# A Minibinder on a DUF2490 Domain Protein: Walking the Interface

## The target and its site

The target was a DUF2490 domain-containing protein from Chitinophagaceae, possibly one domain of a longer chain. "DUF" marks a domain of unknown function. The binder was a 63-residue minibinder. Every structure and every binding outcome below was computed from predicted interfaces; none has been measured in the laboratory.

Target sequence: MFPGINYKPDAKTAYWAQYGVSPPLHLQALYLQAYIKTGKHVILNPAYLYLNNKPPGQPRLQEHTLMNAVIVYFPVHRLVVDDRNMIWNRFRRYGKDLHFYRNRLRVSWPIPNRAVQLKPYLFDELTFSFTEGSFTRNRVAAGLVIKPARWFQLEVTWLREYNRYYNNVNLLFVMTTIELGENRHL

Starting binder sequence: DEELIEDLLDAAEIAPENQAEDSDSSSDKFVLQPIEVYRFDDDGSSPEFVPRFFYFVSPSFRS

Predicted starting complex, target first:
Amino acid sequence: MFPGINYKPDAKTAYWAQYGVSPPLHLQALYLQAYIKTGKHVILNPAYLYLNNKPPGQPRLQEHTLMNAVIVYFPVHRLVVDDRNMIWNRFRRYGKDLHFYRNRLRVSWPIPNRAVQLKPYLFDELTFSFTEGSFTRNRVAAGLVIKPARWFQLEVTWLREYNRYYNNVNLLFVMTTIELGENRHL
Amino acid sequence: DEELIEDLLDAAEIAPENQAEDSDSSSDKFVLQPIEVYRFDDDGSSPEFVPRFFYFVSPSFRS
């Protein structure tokens, strides 16, 4: 469970503060981020993640992570193309600090259907490790966002990950978002 | 377990991005985000199915 807050003071800015749990993994996380539209085609996306993992009878694992990104996006006919440029800094309690650059190019199709919002997308992401001095990971993905109601969103992502030093993998993400009532009296 | 944790965090990165992009309201909102990740290695091992709940809640303080 990952409770959080999305604060949107205007049409150009959104803040998220989210707390996440995975009891089977003995995991707690705090995820803070902002989306700041600074022009017609540019979003600033600073983010911070704190991770705590404490299995019984084992040392506490902790990580502090920065995920600071700039997203450039623009419409191309009926599609939206976005290019996310991220500096990814991981500071782990046990182990070396890790520093990466991530570039993701995504093409999305927000299908014009007012009853049920649908948005299929494809993306390709490359990861460069400053620690290794090389590209270490490539991801190719296809996803679908389905929003049948204002209070409910389903997102499914299939992703093929190519790794320089590890086995290649396929990942399936199944992500739901459930809006819990608006608090209009605060 | 570290690989599954990283996969969960990667999914957590994607979901809020699309939610923030698709909002048709400027009001603050509480959300719950159950996340499931399924991982399939190419090394000939059996697929790992670790259906775990990973929820995001975003409390709303404005209207």
């Amino acid at each position: 469970m990952f409770p959080g807050i999305n604060y949107k003071p205007d049409a150009k800015t959104a803040y998220w503060a989210q707390y996440g749990v995975s009891p089977p993994l003995h995991l707690q996380a705090l995820y803070l981020q902002a989306y700041i539209k600074t022009g017609k085609h540019v979003i600033l996306n600073p983010a911070y993640l704190y991770l705590n993992n404490k299995p019984p009878g084992q040392p506490r694992l902790q990580e502090h992570t920065l995920m600071n990104a700039v997203i450039v996006y623009f419409p191309v006919h009926r599609l939206v193309v976005d290019d996310r440029n991220m500096i990814w800094n991981r500071f782990r309690r046990y182990g070396k600090d890790l520093h990466f650059y991530r570039n993701r190019l995504r093409v999305s199709w927000p299908i014009p259907n007012r009853a049920v919002q649908l948005k299929p997308y494809l993306f390709d992401e490359l990861t460069f490790s400053f620690t290794e001095g090389s590209f270490t990971r490539n991801r190719v993905a296809a996803g679908l966002v389905i929003k049948p109601a204002r209070w409910f969103q389903l997102e499914v992502t299939w992703l093929r990950e190519y790794n320089r030093y590890y086995n290649n993998v396929n990942l399936l993400f199944v992500m739901t978002t459930i809006e819990l009532g608006e608090n209009r009296h605060l | 377990d570290e690989e599954l944790i990283e996969d969960l965090l990667d999914a957590a990165e994607i979901a809020p991005e699309n939610q923030a992009e698709d909002s048709d309201s400027s009001s603050d909102k509480f959300v719950l985000q159950p996340i499931e990740v399924y991982r399939f290695d190419d090394d000939g091992s059996s697929p790992e199915f670790v259906p775990r709940f990973f929820y995001f809640v975003s409390p709303s303080f404005r209207s």

The site was mostly β-strand, and it offered three kinds of surface. One was rich in arginine, including target residues Arg84, Arg90, Arg102, Arg104, Arg106 and Arg139. Another was greasy, with Leu25, Leu27, Leu49, Leu51, Phe173 and Met175. The third was strand backbone, open to pairing.

The starting binder met these surfaces with a helix and two strands. Its helix set acidic residues near the arginines and Ile5 and Leu9 near the leucines. Its first strand paired with target residues 170 to 180, and its second lay near the target's N-terminal segment and the strand around Gly20. Each mutant below was compared with the best design so far, called the baseline.

## The second strand

The first mutant carried Arg62Ser, near the binder's C-terminus. It was predicted to bind about as well as the baseline, which stayed as it was. Neither the arginine nor the serine held a steady contact with the target, which probably explains why the swap mattered so little.

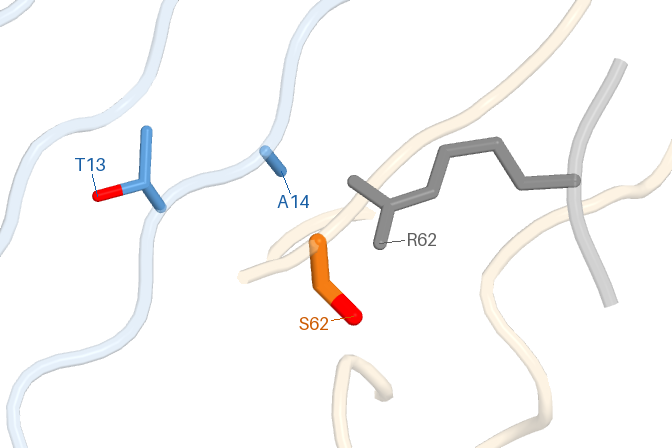
Arg62Ser, with the old side chain in gray, the new one in orange, and target residues Thr13 and Ala14 in blue. Only one of the repeated predictions is pictured each time, with dashes for its possible hydrogen bonds; some don't hold up in repeat predictions, and the text doesn't count them.

The next mutant combined Phe54Met and Pro59Leu. It was a better predicted binder and became the new baseline. Phe54 had packed on the target's Gly20, Val21, Ser22 and Leu27; Met54 kept only Gly20 and Leu27. Pro59 had rested on target Gly4 and Ile5, whereas Leu59 paired backbone to backbone with target Ala17. Proline lacks the backbone N–H that strands use in pairing, so its removal may have helped, but the two mutations were not tested apart.

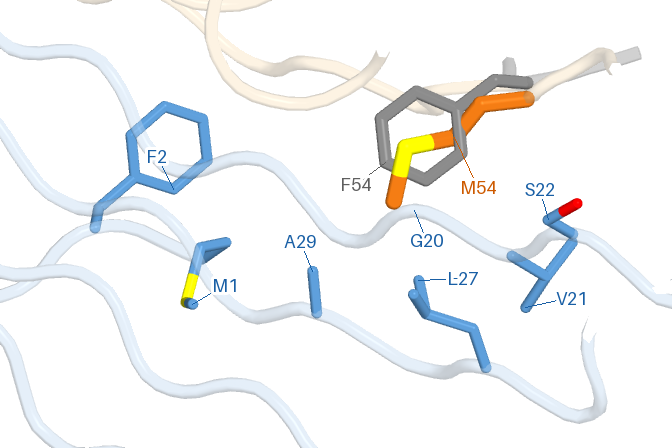
Phe54Met, with target residues Met1, Phe2, Gly20, Val21, Ser22, Leu27 and Ala29.

## The helix and the first strand

Ile14Gln, in the helix, was favored by the calculation and was carried forward. Ile14 had packed on the target's Phe123, Phe173 and Met175. Gln14 kept Met175 and gained hydrogen bonds to target Tyr121, Glu155 and Thr157. The likely reason is that an amide could satisfy polar neighbors that isoleucine could not.

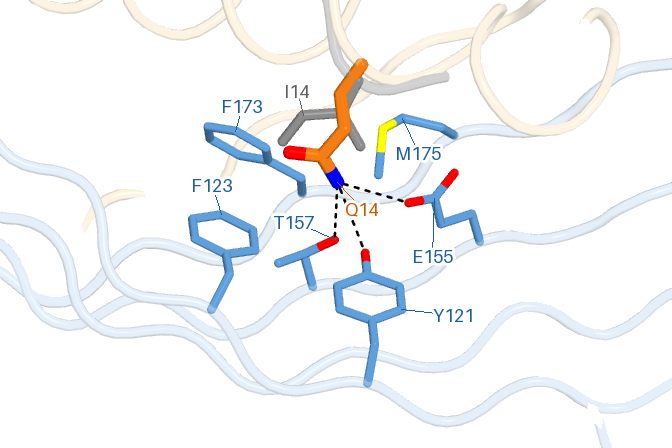
Ile14Gln, with target residues Tyr121, Phe123, Glu155, Thr157, Phe173 and Met175.

Phe40Asp, late in the first strand, was strongly disfavored by the calculation, and the baseline was kept. Phe40 had packed on the target's Trp158 and Asn170 and paired with Asn170 through its backbone. For the mutant, the modelling gave no trustworthy placement of residue 40. The loss of a large aromatic side chain may have contributed, but there were no reliable new contacts to confirm it.

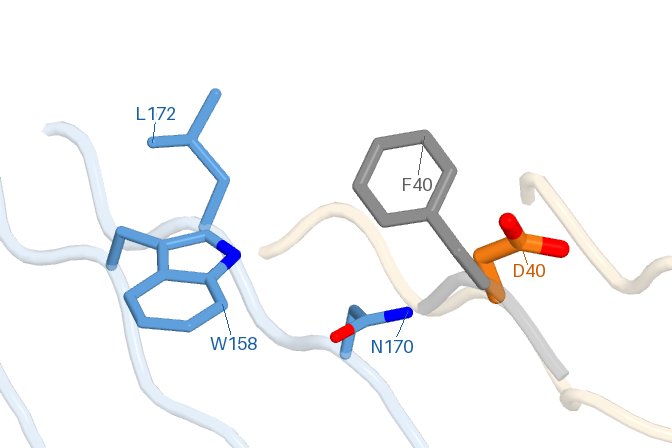
Phe40Asp, with target residues Trp158, Asn170 and Leu172.

Val31Phe, earlier in the same strand, made no real difference to predicted binding, so the baseline stood. Both side chains packed on the same target residues: Trp16, Thr177, Ile178 and Glu179. Both are also nonpolar, and the added bulk apparently brought no net gain.

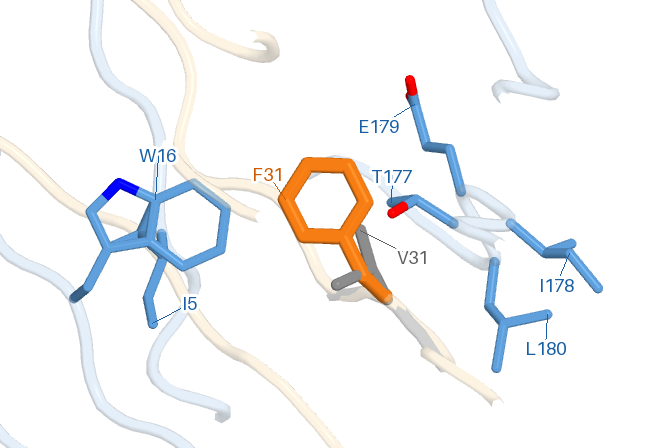
Val31Phe, with target residues Ile5, Trp16, Thr177, Ile178, Glu179 and Leu180.

Glu6Lys reversed a charge on the helix, yet it too came out level with the baseline and was not adopted. Glu6 had formed a salt bridge with the target's Arg90. Lys6 lost it and sat near Arg137 and Arg139, which carry the same charge. Those changes alone would suggest a penalty, so the contacts do not explain the even result.

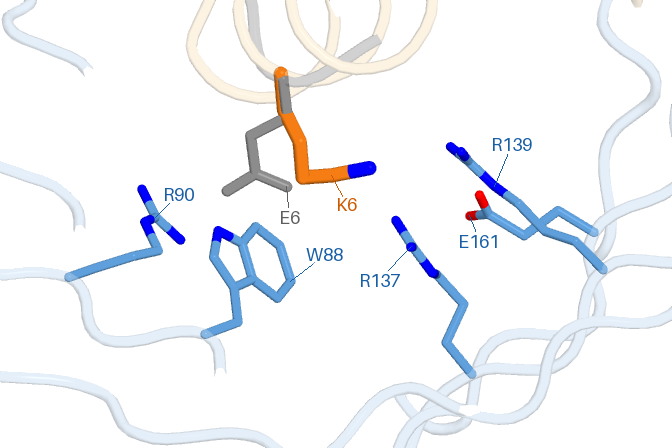
Glu6Lys, with target residues Trp88, Arg90, Arg137, Arg139 and Glu161.

A triple mutant, Glu13Asp, Pro16Thr and Asp28Ile, was a better predicted binder and became the baseline. Asp13 kept the salt bridge to target Arg84, lost the one to Arg102 and gained a hydrogen bond to Tyr31. Thr16 still packed on target Trp16 and added a hydrogen bond to Gln18, something proline's side chain could not offer. At position 28, the backbone pairing with target Asn183 survived, while the aspartate's contacts with His185 disappeared. New polar contacts may have helped, but no single mutation can claim the gain.

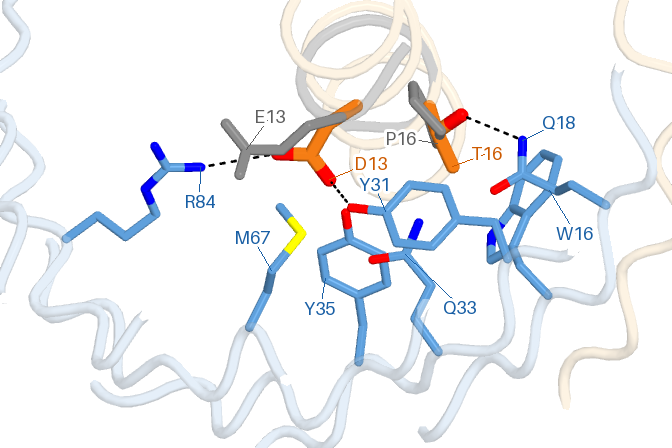
Glu13Asp and Pro16Thr, with target residues Trp16, Gln18, Tyr31, Gln33, Tyr35, Met67 and Arg84.

## The loop and its neighbors

Another triple mutant, Glu21Gln, Ser25Thr and Tyr38Phe, was neither favored nor disfavored, and the baseline was retained. Glu21, in the loop after the helix, had made salt bridges to the target's Arg106 and Lys119; neutral Gln21 kept only a hydrogen bond to Lys119. Thr25 preserved the hydrogen bond to target Arg184. Phe38 held its backbone pairing and packing with target Leu172 but no longer packed on Val174. Most contacts persisted in some form, which fits the small net effect.

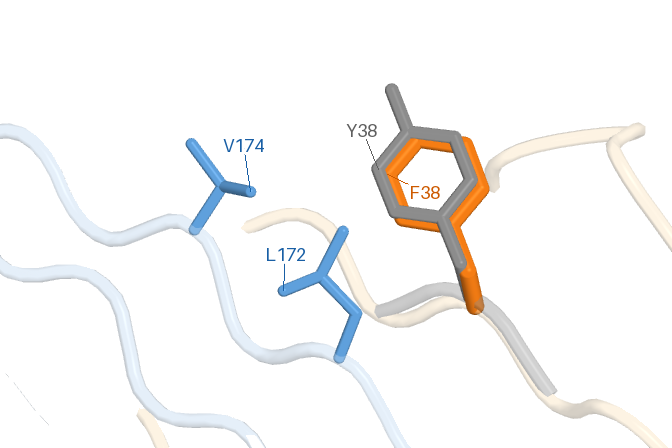
Tyr38Phe, with target residues Leu172 and Val174.

Asp7Tyr, back on the helix, also matched the baseline in predicted binding and was set aside. Asp7 had bridged to the target's Arg139 but lay near Glu161, a like charge. Tyr7 gave up that bridge, gained a hydrogen bond to Glu161 and still packed on Leu171 and Phe173. Losing one polar contact and gaining another may have roughly balanced out.

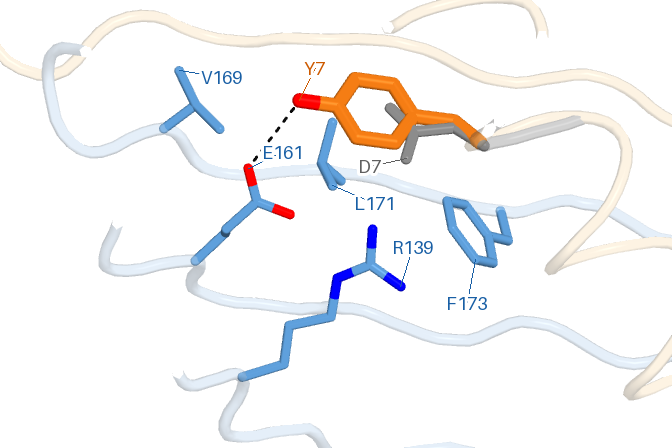
Asp7Tyr, with target residues Arg139, Glu161, Val169, Leu171 and Phe173.

The next mutant joined Glu21Phe, Ser26Asp and Phe40Asp. This combination was favored by the calculation and replaced the baseline. Phe21 traded the salt bridges to target Arg106 and Lys119 for packing on Thr13, Ala14, Tyr35 and Lys37. Asp26 had no lasting contact, and Ser26 had made only slight ones. Asp40 lost the aromatic packing but this time kept its backbone pairing with target Asn170. Phe21's new aromatic packing may have helped, though the gain belongs to the set. Asp40 had fared very badly alone, so its effect seemed to depend on its companions or on how well the complex could be modelled.

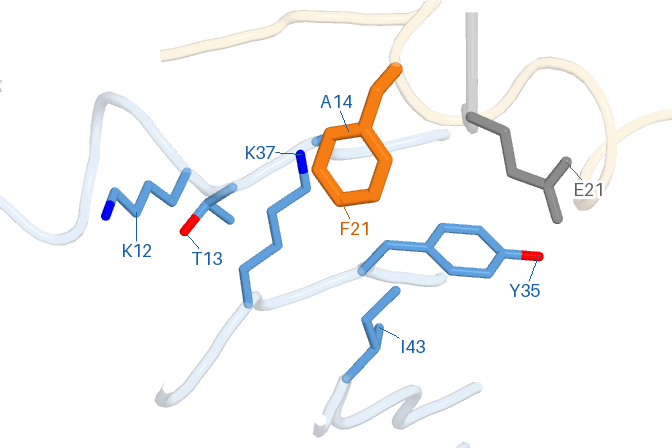
Glu21Phe, with target residues Lys12, Thr13, Ala14, Tyr35, Lys37 and Ile43.

Arg62Leu returned to the second strand's end and again left predicted binding about unchanged; the baseline held. Arg62 now sat near the target's Lys37, a like charge, while Leu62 packed on Ala14. That small nonpolar contact was apparently too little to matter, in keeping with the even result for serine here.

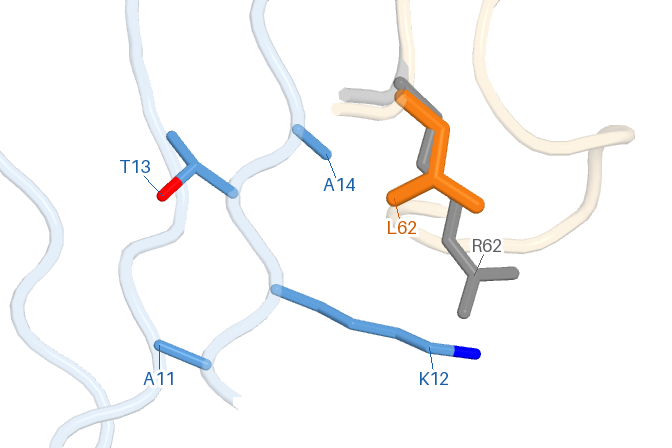
Arg62Leu, with target residues Ala11, Lys12, Thr13 and Ala14.

## The middle of the first strand

Glu36Ala was a better predicted binder and was carried forward. Both residues paired with the target's Val174 through their backbones, and the glutamate side chain had no target partner of its own. Removing a charge that had nothing to bond with may explain the gain.

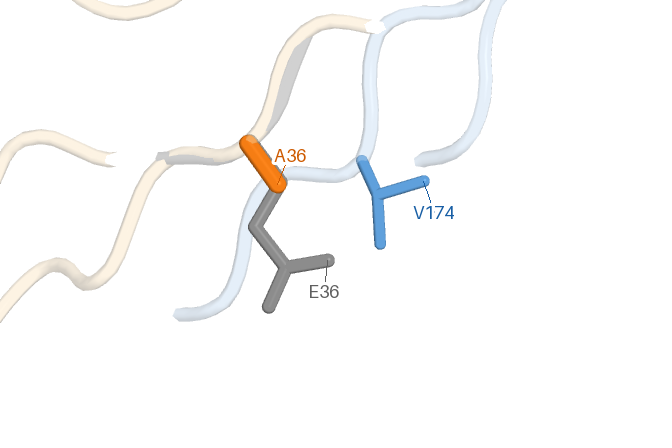
Glu36Ala, with target residue Val174.

Ile35Val, next door, was predicted to be on a par with the baseline, which remained in place. Both side chains packed on target Met175. They are similar in character and differ little in size, so a small effect was unsurprising.

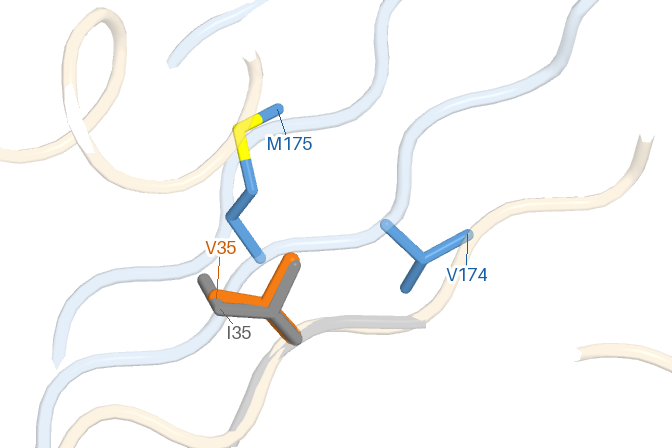
Ile35Val, with target residues Val174 and Met175.

## The helix and the second strand together

Asp7Tyr, Tyr55Leu and Phe61Ile were then made together. The mutant was a poorer predicted binder, and the baseline was kept. Tyr7 again exchanged the bridge to target Arg139 for a hydrogen bond to Glu161. Leu55 kept its backbone pairing with target Val21. Ile61 kept its pairing with Tyr15 but lost packing on Tyr15 and Leu186. Less aromatic surface may have hurt, but the mutations were not separated.

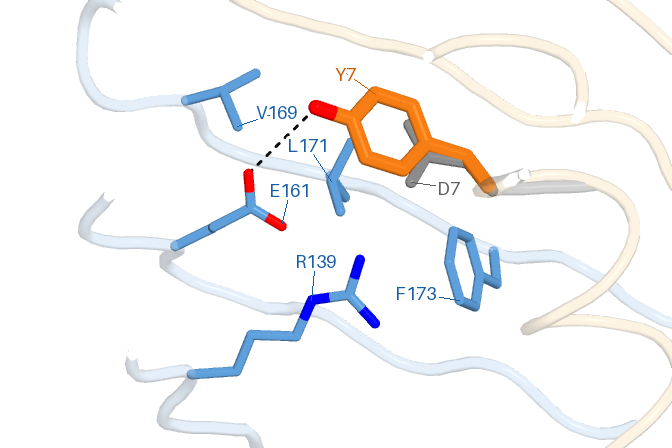
Asp7Tyr, with target residues Arg139, Glu161, Val169, Leu171 and Phe173.

Asp7Tyr, Leu9Ile and Tyr55Leu formed another combination, which was also disfavored by the calculation; the baseline was unchanged. Ile9 packed on the target's Leu49 and Leu51 just as Leu9 had, and Leu55 again kept its pairing with Val21. The listed contacts do not account for the loss. Asp7Tyr had been neutral alone on an earlier baseline, which casts some suspicion on Tyr55Leu, shared by both poorer mutants, without proving it.

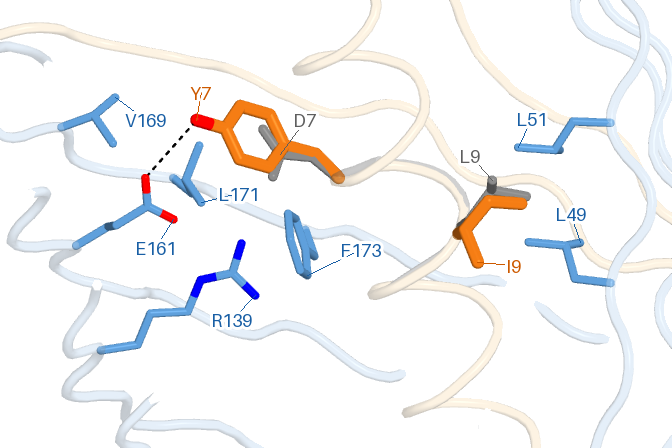
Asp7Tyr and Leu9Ile, with target residues Leu49, Leu51, Arg139, Glu161, Val169, Leu171 and Phe173.

With the trials complete, the best design was the Glu36Ala mutant, which also carried every mutation adopted before it. It was a far better predicted binder than the starting design.

Final binder sequence: DEELIEDLLDAADQATENQAFDSDSDSIKFVLQPIAVYRDDDDGSSPEFVPRFMYFVSLSFRS

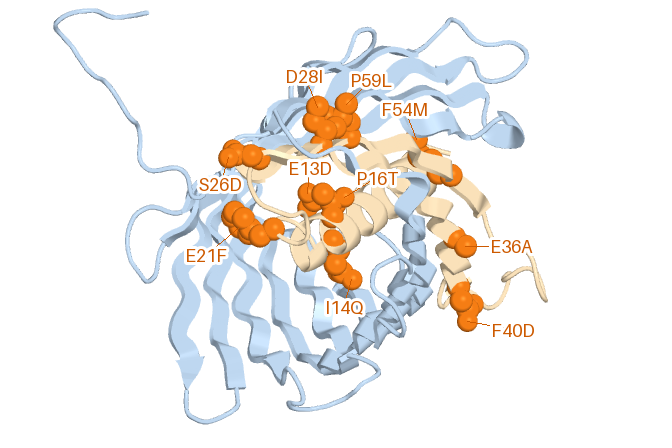
The whole final complex, with the target in pale blue, the binder in pale orange, and side chains that differ from the start as orange spheres.

## What this target wants from a binder

The predictions favor a helix that answers the target's arginines with acids while keeping a greasy edge. In the final model, Glu2, Glu6, Asp10, Asp13 and Glu17 on the binder all bridged to target arginines, while Ile5 and Leu9 packed on leucines. Not every acid was essential: Glu6Lys and Asp7Tyr were each neutral alone. Position 14 favored a polar side chain, glutamine over isoleucine.

Along the first strand, backbone pairing was the constant theme. Position 36 favored small, uncharged alanine over glutamate, while positions 31 and 35 tolerated a change of nonpolar side chain. Position 40 calls for caution, since aspartate was strongly disfavored alone but part of a favored set.

Phe21 in the loop, and Met54 and Leu59 in the second strand, arrived in favored combinations, so their individual value is unproven. Position 62 seemed indifferent to serine or leucine.

The predictions advise against leaving a charge without a partner where the strand pairs, as at position 36. They also advise against combining Asp7Tyr with Tyr55Leu, at least alongside Phe61Ile or Leu9Ile. Keeping Tyr55 is the cautious choice until that mutation is tested alone.